User: The target is a TfoX N-terminal domain-containing protein from Chloroflexota.

Target sequence: MPEMPKFTKSSAEVVERFRAALDRHAAPDLVLKPMFGYQCAWINGNMATGLFADEWWVRVSEPDRDALLALPGAHPFEPMPGRSMGRYVVLPPDVAAGTADLDAWLTKAFEFTRSMPPKVK

Starting antibody Fv, with heavy (HC) and light (LC) chains each numbered sequentially: VH: QVQLQESGPGLVKPSETLSLTCTVSGGINDDSIFSWIRQPPGKGLEWIGYISIDEPPDYNPSLKSRVTISVDTAKNQFSLNLNSVTAADTAVYYCARLSFVILPSGGYTIVLDVWGQGTPVTVSS VL: DIVMTQSPLSLPVTPGEPASMSCRSSQSLLRSNGYSYLDWYLQKPGQSPQLLIYLASKRFSGVSDRFSGSGSGTNFTLKISRVEAEDVGVYYCMQLAKWPYTFGPGTKVDIK

Advisor: The structures and binding effects, however plausible, are computed rather than measured.

User: Does the design with HC Ile53 to Val and LC Tyr101 to Trp gain or lose affinity against the start, our first reference?

Advisor: It is predicted to lose affinity. LC Tyr101 rests against target Met80 and Pro81 and hydrogen-bonds to the Pro81 backbone, while HC Ile53 has no stable contact. Tryptophan is bulkier and lacks the hydroxyl, which may matter, but the new pose is uncertain and neither edit is tested alone.

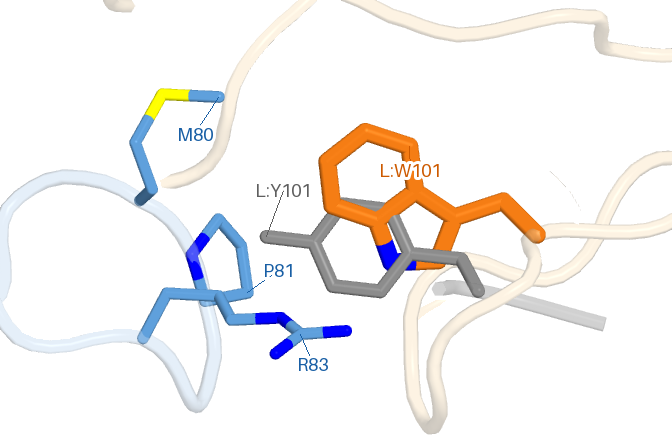
LC Tyr101 to Trp beside target Met80, Pro81 and Arg83, with the old side chain gray, the new orange and the target blue. The close-ups each come from a single predicted structure, whose polar contacts are dashed; the discussion ignores those that don't recur across predictions.

User: Is binding enhanced by HC Tyr50 to Leu with LC Ser61 to Tyr?

Advisor: No, predicted binding is essentially unaltered. HC Leu50 keeps the contact with target Met80 and adds Arg83. LC Ser61 grazes target Pro2 and Glu3, whereas the larger tyrosine lies along Glu3, Met4 and Pro5. LC Tyr101 loses target Met80, so gains and losses may cancel. Neither edit is kept.

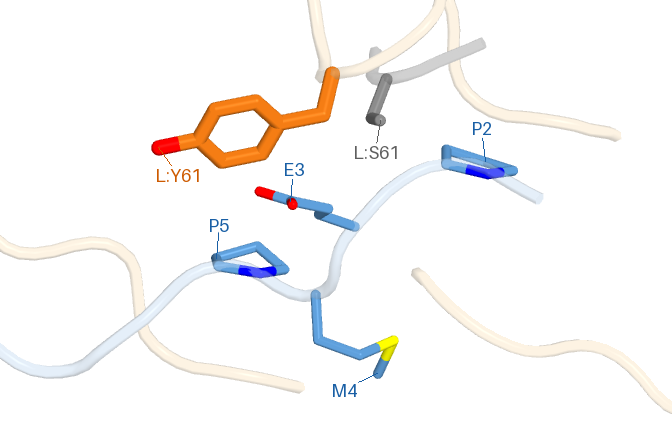
LC Ser61 to Tyr beside target Pro2, Glu3, Met4 and Pro5.

User: With LC Trp99 to Asn, is binding weaker or stronger?

Advisor: Far weaker, by prediction. LC Trp99 lies against target Arg83, and the asparagine design cannot be placed reliably. An indole offers arginine a broad aromatic face that a small amide probably cannot replace.

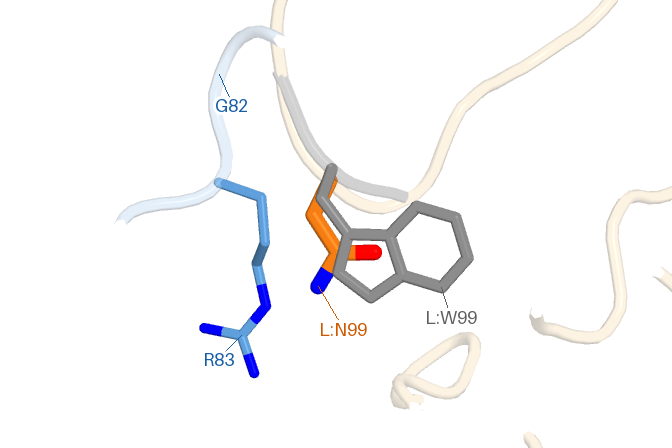
LC Trp99 to Asn, overlaid on the reference pose, beside target Gly82 and Arg83.

User: Does pairing HC Asp31 to Ala with HC Gly106 to Arg gain or lose affinity?

Advisor: It gains predicted affinity and becomes the reference. HC Asp31 contacts target Phe36, while alanine contacts Phe7 instead. HC Gly106 has no lasting contact, but arginine brushes target Glu55 and His75, and HC Ile102 picks up target Phe52. Removing a charge beside aromatic rings could help, as could placing a positive one near glutamate; the two effects cannot be separated.

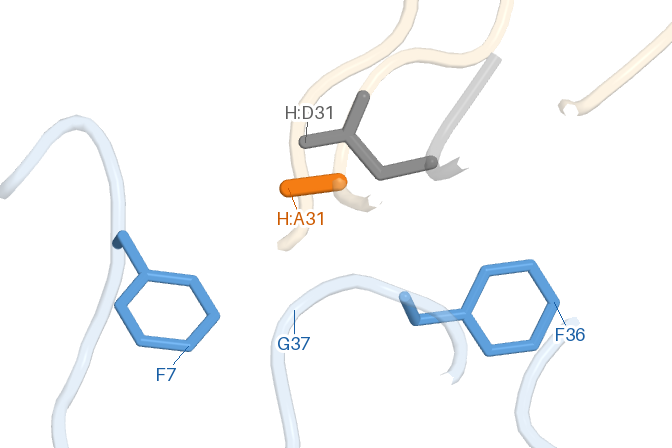
HC Asp31 to Ala beside target Phe7, Phe36 and Gly37.

User: Does HC Thr109 to Val enhance binding?

Advisor: No, computed binding is greatly diminished, with no dependable pose. HC Thr109 only skims target Pro81, so contacts do not explain this. Valine is similar in shape, suggesting that the hydroxyl may support the loop's conformation.

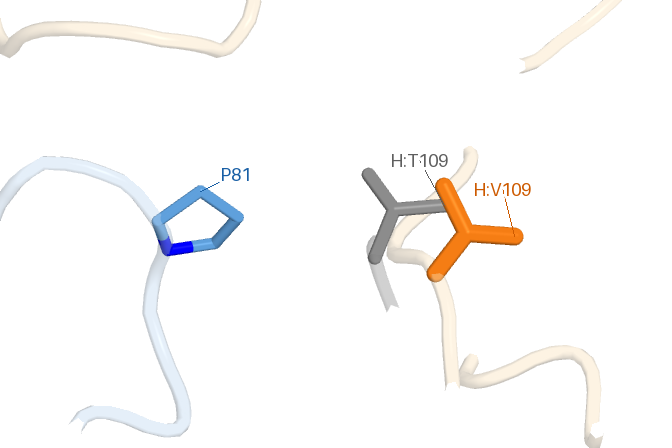
HC Thr109 to Val, overlaid on the reference pose, beside target Pro81.

User: Does a design with HC Tyr50 to Phe and HC Ile110 to Met bind more poorly or more strongly?

Advisor: It is expected to bind more poorly. HC Phe50 keeps target Met80 and adds Arg83, while HC Met110 meets target Met80 and Pro81, as isoleucine does. HC Tyr108 loses its hydrogen bond to the target Glu78 backbone. Flexible methionine may fit less snugly, but either edit could be responsible.

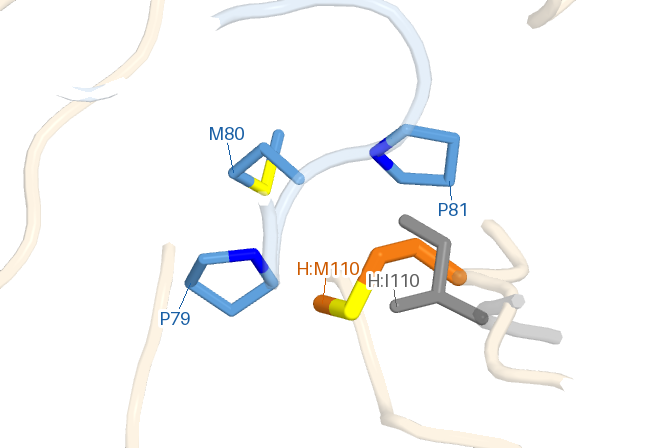
HC Ile110 to Met beside target Pro79, Met80 and Pro81.

User: Is affinity gained or lost with LC Lys58 to Asn?

Advisor: Neither, in the predictions, so the reference stays. Neither side chain holds a target contact, which probably explains the tolerance. Elsewhere, HC Tyr108 trades target Glu78 and Pro79 for a hydrogen bond to target Glu55, and LC Ser61 gains one to target Glu3.

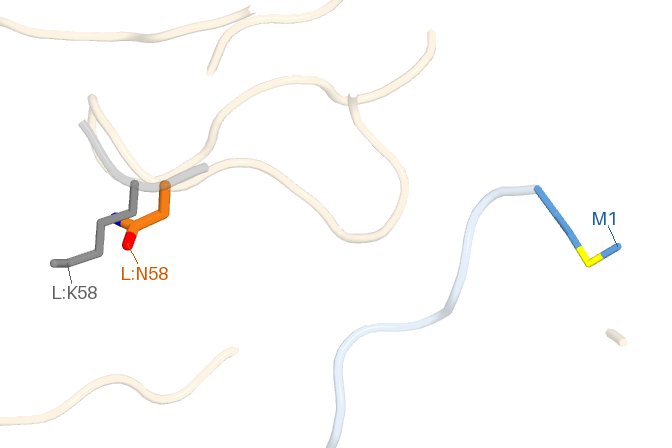
LC Lys58 to Asn, shown with target Met1.

User: Is binding enhanced by LC Leu96 to Tyr?

Advisor: No, modelled binding is diminished. Leucine lightly touches target Pro81 and Gly82, tyrosine grazes only Pro81, and HC Ile102 loses target Thr8. The ring may be hard to accommodate, though such faint contacts explain little.

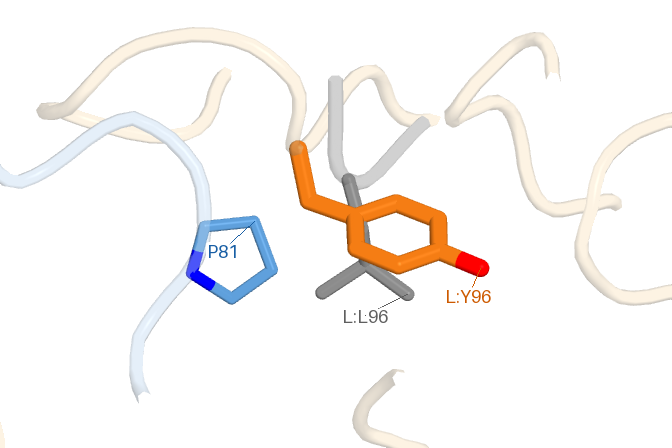
LC Leu96 to Tyr beside target Pro81.

User: Does HC Phe100 to Asp weaken or strengthen binding?

Advisor: It weakens predicted binding sharply. HC Phe100 nestles among target Phe36, Phe52 and Pro79, and the aspartate design has no trustworthy pose. The likely cost is losing aromatic packing while forcing a charge into a nonpolar patch.

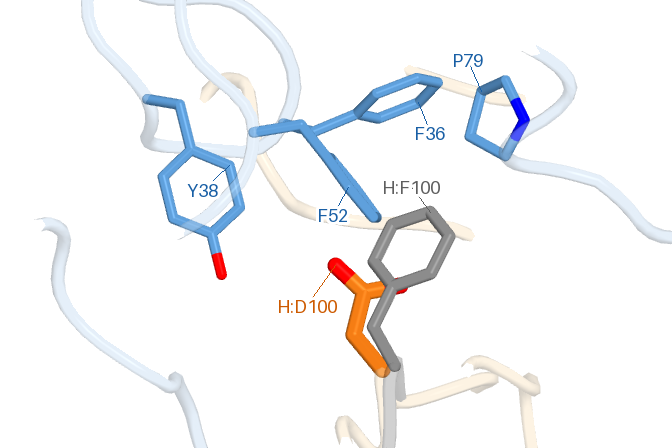
HC Phe100 to Asp, overlaid on the reference pose, beside target Phe36, Tyr38, Phe52 and Pro79.

User: Does HC Glu55 to Ile gain or lose affinity?

Advisor: It gains computed affinity and becomes the reference. Glutamate only brushes target Met35, Trp42 and Met47, whereas isoleucine settles against Met35 and Phe36. This greasy surface probably suits a hydrocarbon better than a carboxylate. HC Asp113 also gains target Pro5 and LC Ser61 hydrogen-bonds to target Glu3, although HC Tyr108 loses its bond to target Glu78.

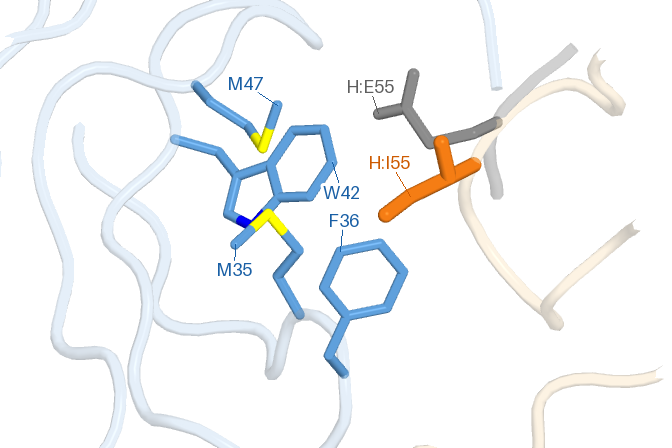
HC Glu55 to Ile beside target Met35, Phe36, Trp42 and Met47.

User: Does HC Ile110 to Leu enhance binding?

Advisor: No, it is predicted to diminish it. Both isomers contact target Met80 and Pro81. A few contacts appear elsewhere, while HC Asp58 stops packing against target Arg83. Isoleucine's branch near the backbone may suit this spot better, though the contacts alone do not show why.

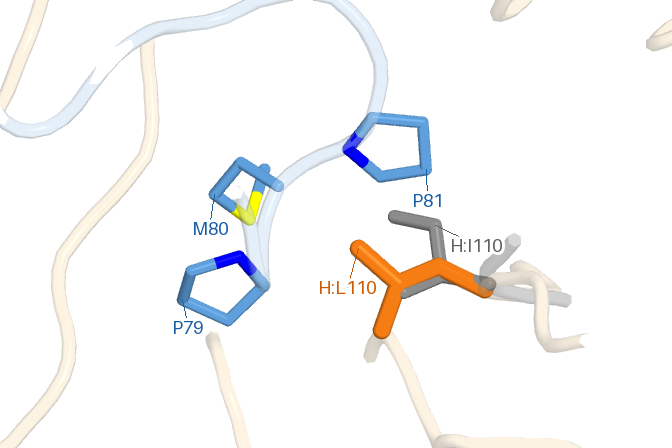
HC Ile110 to Leu beside target Pro79, Met80 and Pro81.

User: With HC Ile33 to Phe, is binding poorer or stronger?

Advisor: Poorer, as modelled. Isoleucine contacts target Phe36, and phenylalanine reaches Met80 as well. HC Ala31 gains target Phe36, but HC Asp30 loses target Pro34, so the larger ring may displace its own loop.

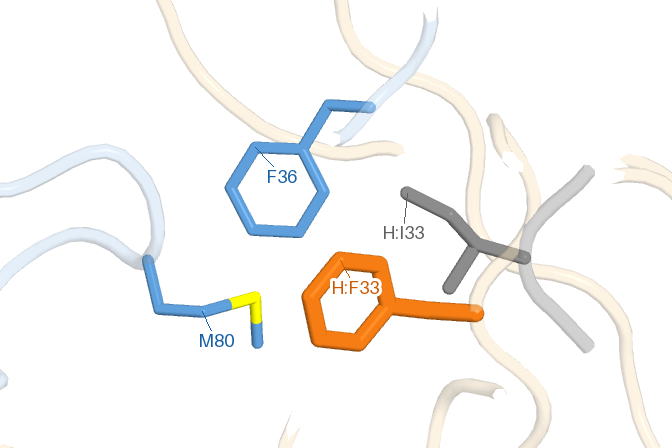
HC Ile33 to Phe beside target Phe36 and Met80.

User: Is affinity gained or lost with HC Tyr108 to His?

Advisor: A gain is predicted, making this the reference. Tyrosine lies against target Phe52 and Glu55, hydrogen-bonding to the latter. Histidine keeps Phe52, adds target Pro79 and hydrogen-bonds to the backbone of target Glu78 and Pro79. Its smaller ring, with two nitrogens, seems better matched to that loop. LC Arg31 also gains target Pro81.

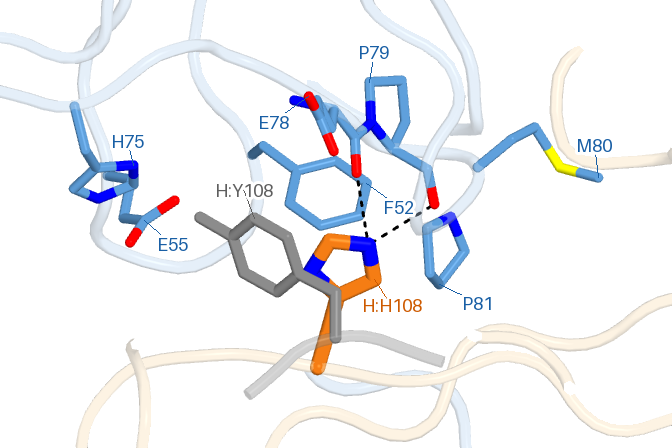
HC Tyr108 to His beside target Phe52, Glu55, Glu78 and Pro79.

User: Is binding enhanced by HC Ile110 to Met with LC Arg31 to Lys?

Advisor: No, expected binding is diminished. HC Met110 retains target Met80 and Pro81. LC Lys31 keeps the salt bridge to target Glu78 but loses Pro81, perhaps for lack of arginine's flat guanidinium group. Contacts with target Pro2 and Met4 also disappear elsewhere. Neither edit can be blamed alone.

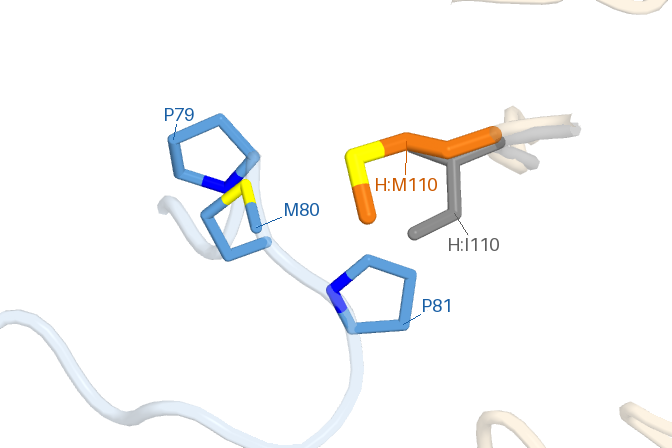
HC Ile110 to Met, shown with target Pro79, Met80 and Pro81.

User: Which design is best overall?

Advisor: The one combining HC Asp31 to Ala, HC Glu55 to Ile, HC Gly106 to Arg and HC Tyr108 to His. It is predicted to bind far better than the start, with a confidently modelled interface.

Its sequence: VH: QVQLQESGPGLVKPSETLSLTCTVSGGINDASIFSWIRQPPGKGLEWIGYISIDIPPDYNPSLKSRVTISVDTAKNQFSLNLNSVTAADTAVYYCARLSFVILPSRGHTIVLDVWGQGTPVTVSS VL: DIVMTQSPLSLPVTPGEPASMSCRSSQSLLRSNGYSYLDWYLQKPGQSPQLLIYLASKRFSGVSDRFSGSGSGTNFTLKISRVEAEDVGVYYCMQLAKWPYTFGPGTKVDIK

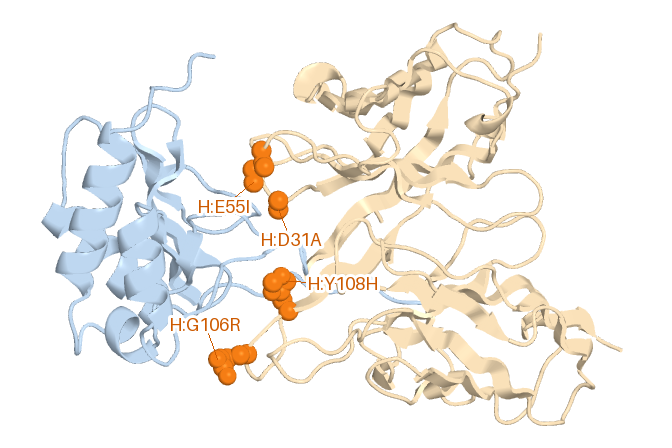
The final complex, with the target pale blue, the binder pale orange and side chains that differ from the start as orange spheres.

User: What does this target want from a binder?

Advisor: The predictions favor nonpolar cover for target Met35, Phe36 and Phe52, supplied by aromatic HC Phe100 and aliphatic HC Ile33 and HC Ile55. Along the target loop from Glu78 to Arg83, they favor backbone hydrogen bonds from HC His108 and LC Tyr101, branched HC Ile110 against target Met80 and Pro81, positive LC Arg31 at target Glu78, and aromatic LC Trp99 with acidic HC Asp58 at target Arg83. HC Ala31 and HC Arg106 are supported only as a pair.

They argue against small polar replacements for HC Phe100 or LC Trp99, bulky rings at HC 33 or LC 96, and even conservative swaps at HC Thr109 or HC Ile110. Extra contacts alone do not ensure better predicted binding; shape and polarity appear to matter more.